The target is thymidylate kinase from Cyanophyceae.

Target sequence: MPVITIREEQKTDTGFEASLRFEGSEYLVTITDPFTPKEEKQLEWYFEGWLRFPFSNTAIAERTAASVKSYGERLFEQVFKVNFDAYSEYRQLRGNLSQLQIEIIGRNPEFHAFHWEAMRDPDLPRPLTVDCLMVRRSVKPTSAGWQK

Starting binder sequence: SKELEEKIKELEEEKEKVEEMIKKGDTDDVLERLAKVEPFKEMFKDMSDEQKKKLLKIMLYINLEEIEKELKKLKSQ

Predicted structure:
Amino acid sequence: MPVITIREEQKTDTGFEASLRFEGSEYLVTITDPFTPKEEKQLEWYFEGWLRFPFSNTAIAERTAASVKSYGERLFEQVFKVNFDAYSEYRQLRGNLSQLQIEIIGRNPEFHAFHWEAMRDPDLPRPLTVDCLMVRRSVKPTSAGWQK
Amino acid sequence: SKELEEKIKELEEEKEKVEEMIKKGDTDDVLERLAKVEPFKEMFKDMSDEQKKKLLKIMLYINLEEIEKELKKLKSQ
């Protein structure tokens, strides 16, 4: 089972430096919050509007889903599409997502606060983790809140 | 402040509701509603019932993550 690892390396002023690792290669990536504070507020409002997607009316549900999709596509771009060689390796694995595991490894709760589950390839109809396994792990047992 | 405390309490109640939905797993009515939403409508075309339930769970986890982020922000004030 091939494993892609996204590992926290260093917190920065605007987010994190992380490593993206495939079986035989590793790339440095920069992860920042895909949303501005305004977009974050809108996402919060969408989830609260009609209280508890998926119980909202059709219009609110559509806006919530579109916002989550936008977030997920931006996160995917930061991880996989900035480095052309990394994207090429991901694409070789994309043909068989059911055999893929993605690991999110970090000690900082803020690294785990990104909506990694929303990450989606814009060429595919749904978030990656619907078809592949995503696992969150601590680098060390330092009491960080990993539970989701 | 009283306003801040009320907002925190409201969010904690919402958190409990979302957590209960995640645990319960009875999602047929919810999946029916999702099938009408543009991104989910397209996604559902070639999905098994198991995959649809996983997608719903993902949406609930993202909702929960948003609530937790806001709670952390409010409690740090």

All structures and binding effects described here are computed predictions, and none has been measured.

## Round 1: K54E

Binder K54, on helix 4, hydrogen-bonds to the backbone of target T129 and C132 and rests against T129 and V130. K54E is predicted to destabilize the complex, so the starting design remains the running best. The variant finds no reliable binding mode. Lysine can donate hydrogen bonds to backbone carbonyls, whereas glutamate cannot and is probably repelled by them.

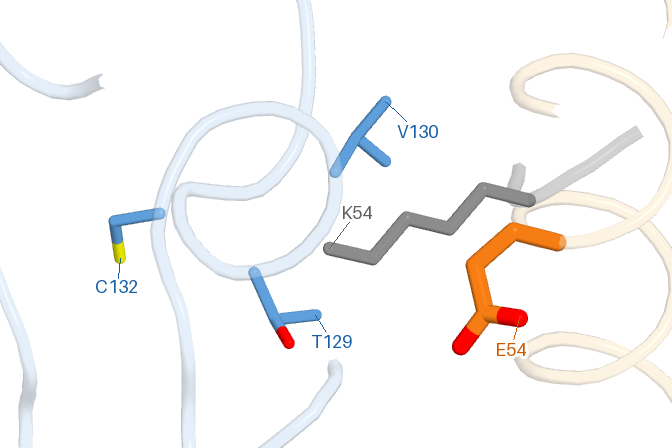
Close-up of K54E with target T129, V130 and C132, showing the old side chain in gray, the new one in orange and the target's residues in blue. Here and below, any dashes link polar atoms that lie close in one sampled model; the description keeps to bonds found in a majority of the models.

## Round 2: L55M

The binder's neighboring L55 lies against target P127 and V130. L55M comes out ahead in the prediction and becomes the running best. Methionine keeps both partners, so the contacts alone do not explain the gain. Its flexible, unbranched chain may fit this nonpolar patch more comfortably.

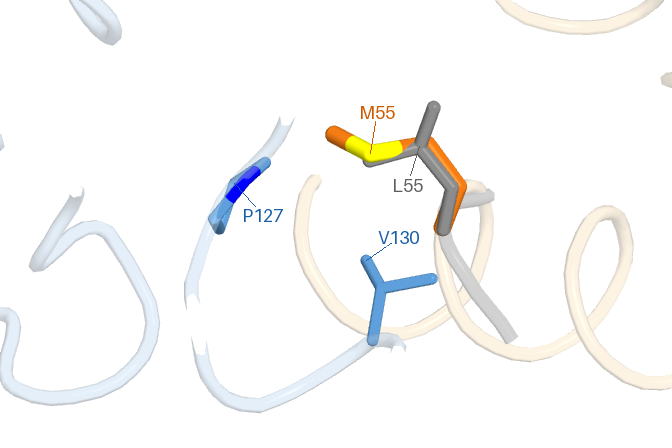
Close-up of L55M with target P127 and V130.

## Round 3: R33W + I58S

On binder helix 2, R33 touches target F55 and hydrogen-bonds to the backbone of P54. On helix 4, I58 meets target E117 and T129. R33W + I58S is predicted to destabilize the complex severely and is dropped. No dependable pose emerges. Tryptophan may be too bulky, or serine too small and polar, but their effects cannot be separated.

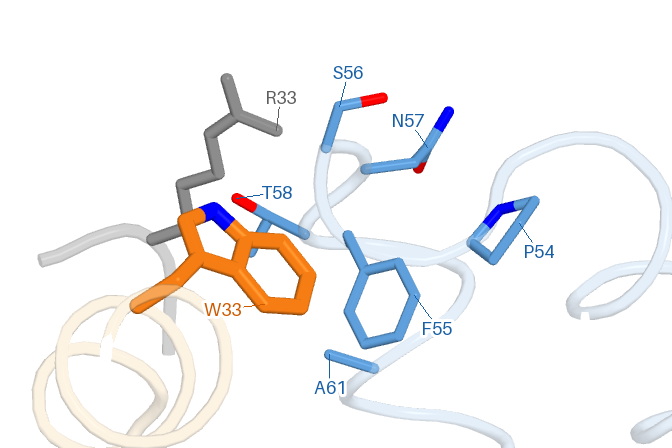
Close-up of R33W with target P54, F55, T58 and nearby residues.

## Round 4: L34Y

Binder L34, also on helix 2, sits against target F55. L34Y comes out far behind the running best in the prediction and is discarded. Its placement on the target is uncertain. The larger, rigid ring and its hydroxyl probably fit poorly in a nonpolar space that suits leucine.

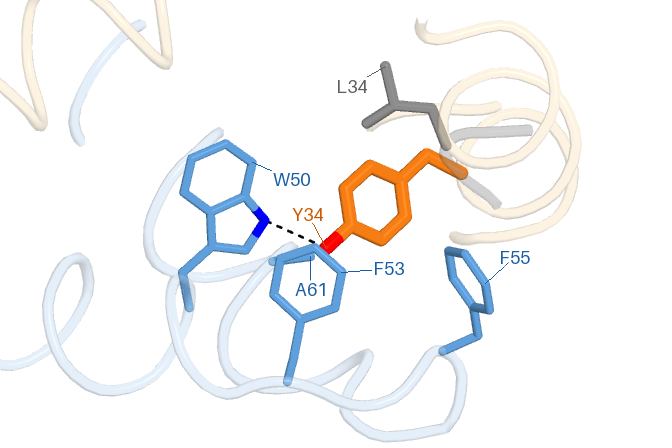
Close-up of L34Y with target W50, F53, F55 and A61.

## Round 5: Q51E

Q51, on binder helix 4, contacts target V130 and hydrogen-bonds to D131. Q51E is predicted to destabilize the complex greatly, and glutamine stays. No convincing pose is found. Although the shape hardly changes, an amide donor becomes a negative charge beside an aspartate, probably turning attraction into repulsion.

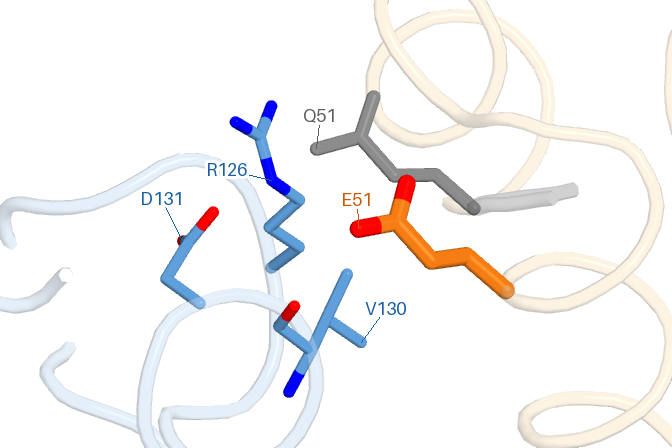
Close-up of Q51E with target R126, V130 and D131.

## Round 6: V30E

Binder V30 is another helix 2 contact with target F55. In the prediction, V30E comes out behind and is set aside. Glutamate makes no lasting target contact, and other contacts rearrange, with binder M59 losing target F47 and binder I62 losing target V68. A charged group is probably a poor substitute for valine against an aromatic ring.

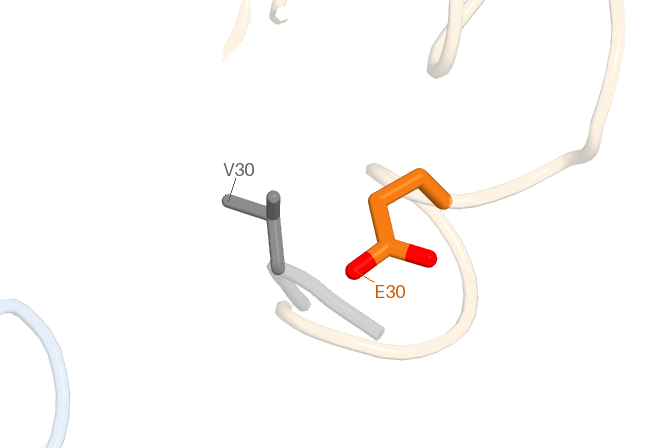
Close-up of V30E, with the old binder laid onto the new pose and no target residues drawn.

## Round 7: E14M

On binder helix 1, E14 touches target L51 and lies near the like charge of target E48. E14M is predicted to stabilize the complex and joins L55M in the running best. Methionine rests against target E48, while binder F40 gains contact with target W50. Relief of repulsion between the two glutamates is the likely benefit.

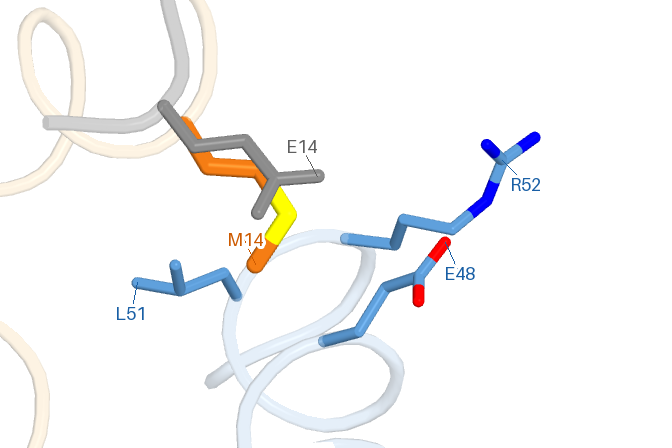
Close-up of E14M with target E48, L51 and R52.

## Round 8: E65G

Binder E65, on helix 4, forms a salt bridge with target R136 and both touches and hydrogen-bonds to H115, although the acidic E117 is close. E65G comes out far behind in the prediction and is not kept. Glycine only grazes target H115. Binder K54 also loses its backbone hydrogen bonds, and binder M55 loses target V130. In this design, removing the polar contacts and adding a flexible glycine may unsettle the helix.

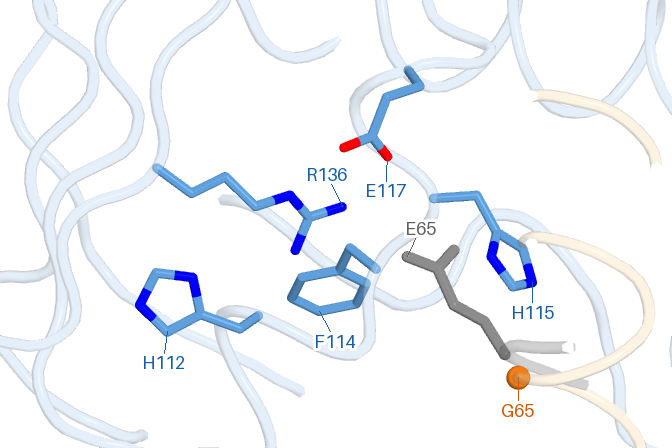
Close-up of E65G with target H115, E117, R136 and nearby residues.

## Round 9: N63R

N63, on binder helix 4, lies against target F47. The prediction has N63R coming out ahead, and it enters the running best. Arginine keeps that contact and forms a salt bridge with target E48, while binder K69 gains one with target D33. A long, positive side chain plausibly suits an aromatic surface bordered by acids.

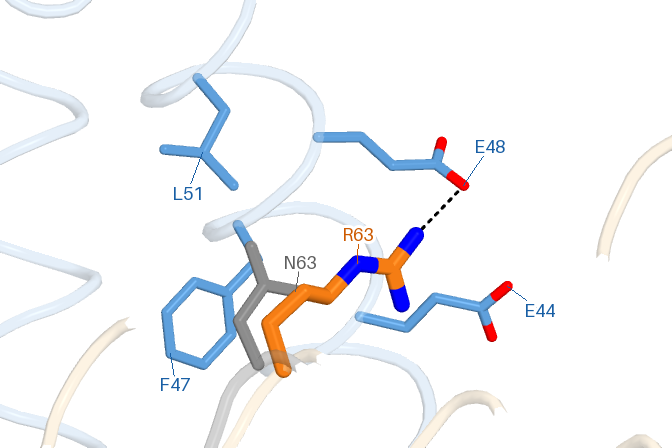
Close-up of N63R with target E44, F47, E48 and L51.

## Round 10: M47Y + E65G

Binder M47, in a loop, touches target R126, and binder E65 still engages target H115 and R136. M47Y + E65G is predicted to leave stability about the same, so the running best stands. Tyrosine keeps the R126 contact, glycine has no consistent partner, and binder K69 loses both its salt bridges. The contacts do not explain why glycine is tolerated here. Either the tyrosine or the newly adopted R63 could be compensating.

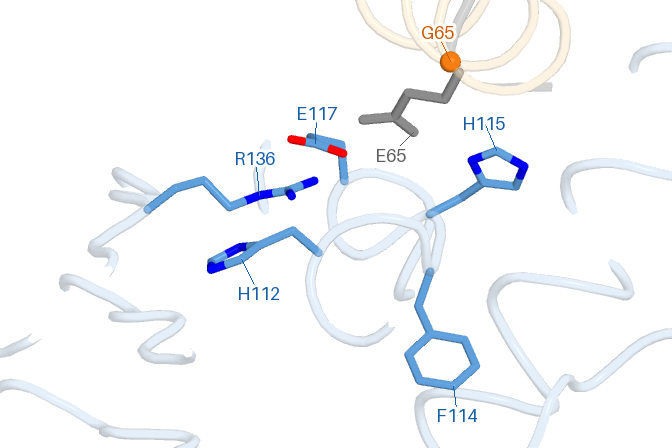
Close-up of E65G with target H115, E117, R136 and nearby residues.

## Round 11: M47Y

M47Y alone replaces the binder methionine that lies against target R126. It comes out about level in the prediction and is not carried forward. Tyrosine touches the same arginine, while binder K54 loses its hydrogen bond to target T129. This loop position seems to accept either large side chain, and tyrosine offers no advantage by itself.

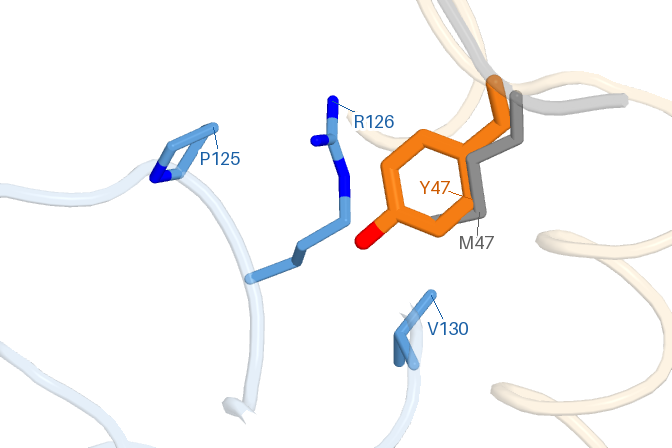
Close-up of M47Y with target P125, R126 and V130.

## Round 12: K54R

In the running best, binder K54 touches target V130 and hydrogen-bonds to the T129 backbone. K54R is predicted to destabilize the complex sharply, and lysine is retained. Arginine bonds to the backbone of target T129, V130 and C132, but binder V30 loses target F55 and binder I58 loses target P127. The larger head group may shift the binder at the expense of packing. Taken with K54E, this suggests that both size and charge matter.

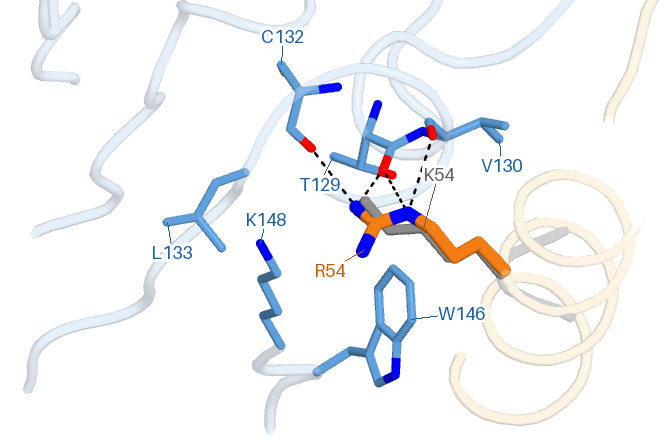
Close-up of K54R with target T129, V130, C132 and nearby residues.

## Round 13: F40N

F40, on binder helix 3, rests against target W50. F40N comes out far behind in the prediction and is dropped. Asparagine only brushes target A65, while binder V30 and P39 lose target F55 and A61, respectively. The large nonpolar ring probably supports packing across this region in a way that a small amide cannot.

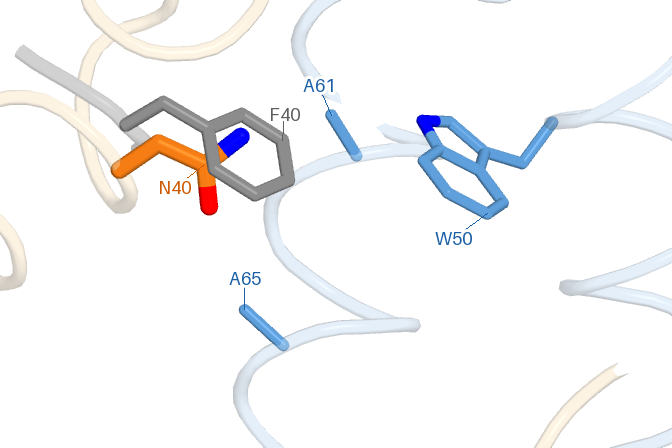
Close-up of F40N with target W50, A61 and A65.

## Round 14: K69N

Binder K69, toward the end of helix 4, forms salt bridges with target D33 and E40. With K69N, predicted stability is essentially unchanged, and the running best keeps lysine. Asparagine makes only glancing contact with target A113, and binder M21 picks up target P54. The lost bridges may be worth little because water competes well for charges at an interface's edge.

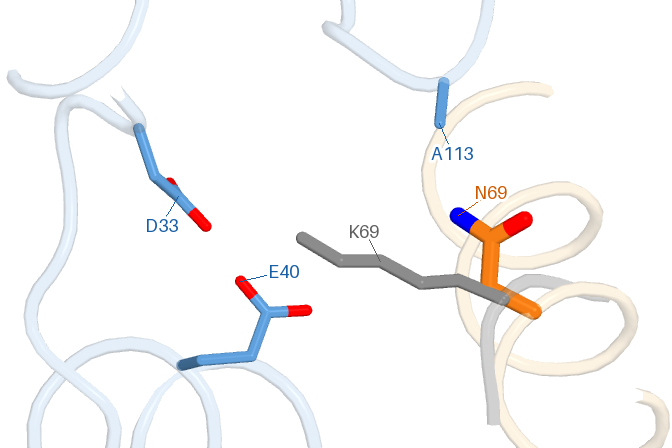
Close-up of K69N with target D33, E40 and A113.

## Round 15: M59K

M59, on binder helix 4, nestles among target W50, T64, A65 and V68. M59K is predicted to destabilize the complex heavily and is discarded. The variant has no well-defined pose. Lysine is similarly long and flexible, but burying its charge in this largely nonpolar pocket is probably costly.

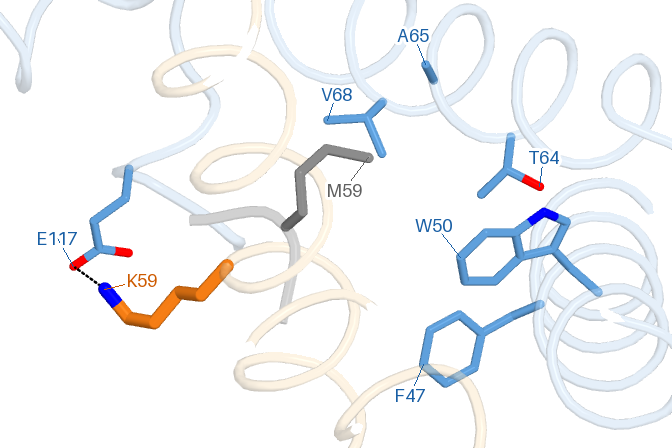
Close-up of M59K with target W50, T64, A65, V68 and nearby residues.

## Round 16: D46P

Binder D46 sits in a loop and has only marginal contact with target R126. D46P comes out far behind in the prediction, so aspartate stays. No reliable pose remains, which so faint a contact hardly explains. Proline restricts the backbone and may distort the loop leading into helix 4.

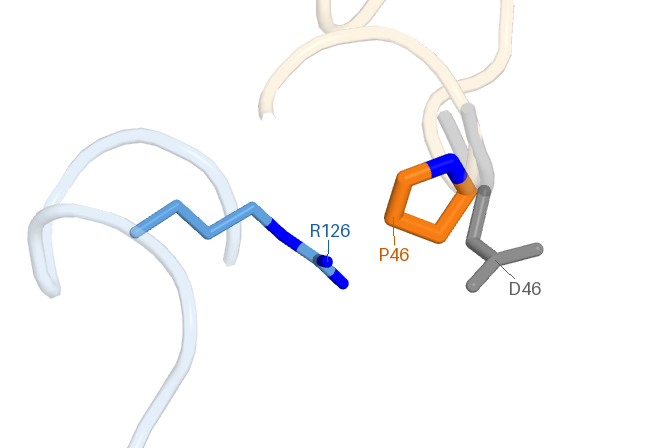
Close-up of D46P with target R126.

## Round 17: I62T + E66T

On binder helix 4, I62 contacts target F47, V68 and H115, and E66 contacts target L43. I62T + E66T is predicted to stabilize the complex, and both edits pass into the running best. T62 keeps target F47 and H115, while T66 just skims L43, E44 and H115. Binder I58 gains target A118, and binder K54 loses its hydrogen bond to target T129. Smaller side chains may seat the helix better, or removing an acid near target E40 and E44 may help. Neither edit can be credited alone.

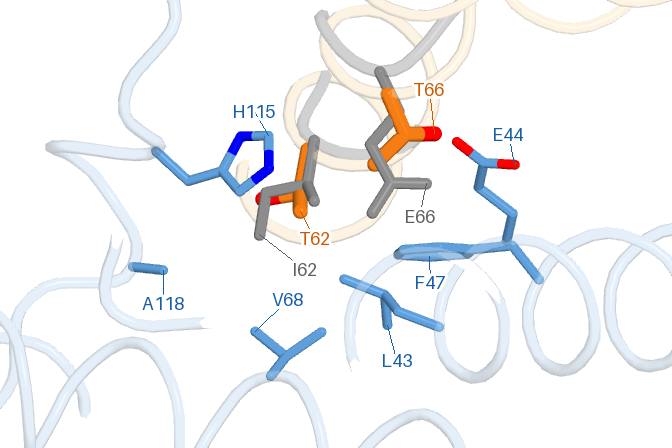
Close-up of I62T + E66T with target L43, E44, F47, V68, H115 and A118.

## Round 18: T62Y

Binder T62 lies against target F47 and H115. T62Y comes out roughly even in the prediction, and threonine is retained. Tyrosine keeps both partners and adds target L43, V68 and Y71, while binder L60 gains target W50. The site evidently has room for a ring, but the cost of accommodating it may offset the extra contact.

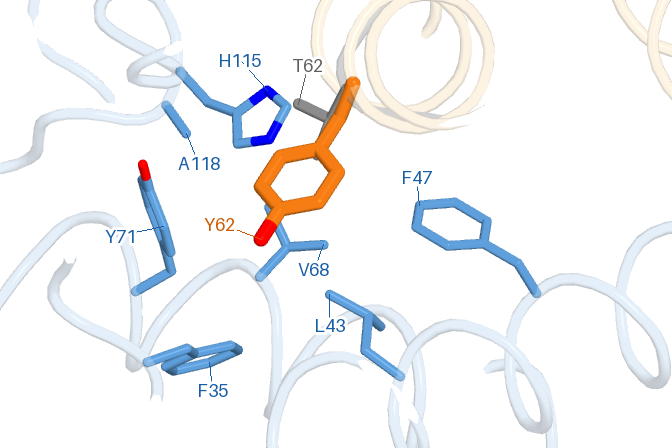
Close-up of T62Y with target L43, F47, V68, Y71, H115 and nearby residues.

## Round 19: F40H

Binder F40 still lies against target W50. F40H is predicted to destabilize the complex greatly and is not adopted. The binder's position becomes uncertain. Histidine is aromatic but smaller and more polar, so this result and F40N both suggest a need for nonpolar bulk.

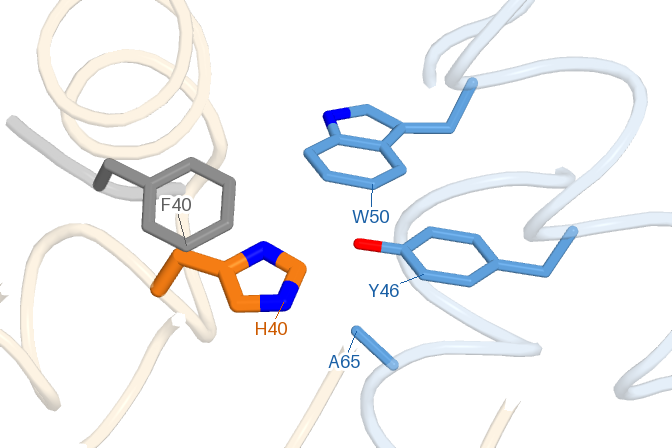
Close-up of F40H with target Y46, W50 and A65.

## The final design and what the target favors

The overall best carries E14M + L55M + I62T + N63R + E66T. It comes out far ahead of the starting design in the prediction, with a confidently modelled interface.

Final binder sequence: SKELEEKIKELEEMKEKVEEMIKKGDTDDVLERLAKVEPFKEMFKDMSDEQKKKMLKIMLYTRLETIEKELKKLKSQ

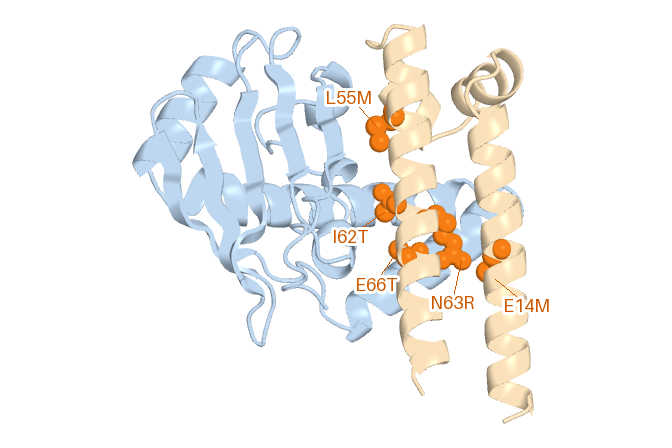
The whole final complex, with the target in pale blue, the binder in pale orange and side chains that differ from the start as orange spheres.

The predictions favor a well-fitted nonpolar core. Binder M59 occupies the pocket around target F47, W50 and V68, F40 meets target W50, and V30 and L34 cover target F55. Further along the interface, binder M55 and I58 lie against target P127. Charges at binder positions 30 and 59, polar replacements at 40, tyrosine at 34 and proline at loop position 46 are all disfavored.

Beside target V130 and D131, the predictions prefer glutamine at binder position 51 and lysine at 54. Glutamate fares poorly at both, as does arginine at 54. Near target E48, they favor a neutral residue at binder position 14 and arginine at 63, although in the final model that arginine lies against target F47 and L51 without its salt bridge. Threonines at binder positions 62 and 66 are favored as a pair.

Binder E65, facing target H115 and R136, is safer kept, since the predicted cost of losing it depends on the rest of the design. Binder positions 47, 62 and 69 allow some variation. Overall, the predictions reward preserved packing and fewer acids facing the target's acids, while extra hydrogen bonds or contacts do not by themselves bring a gain.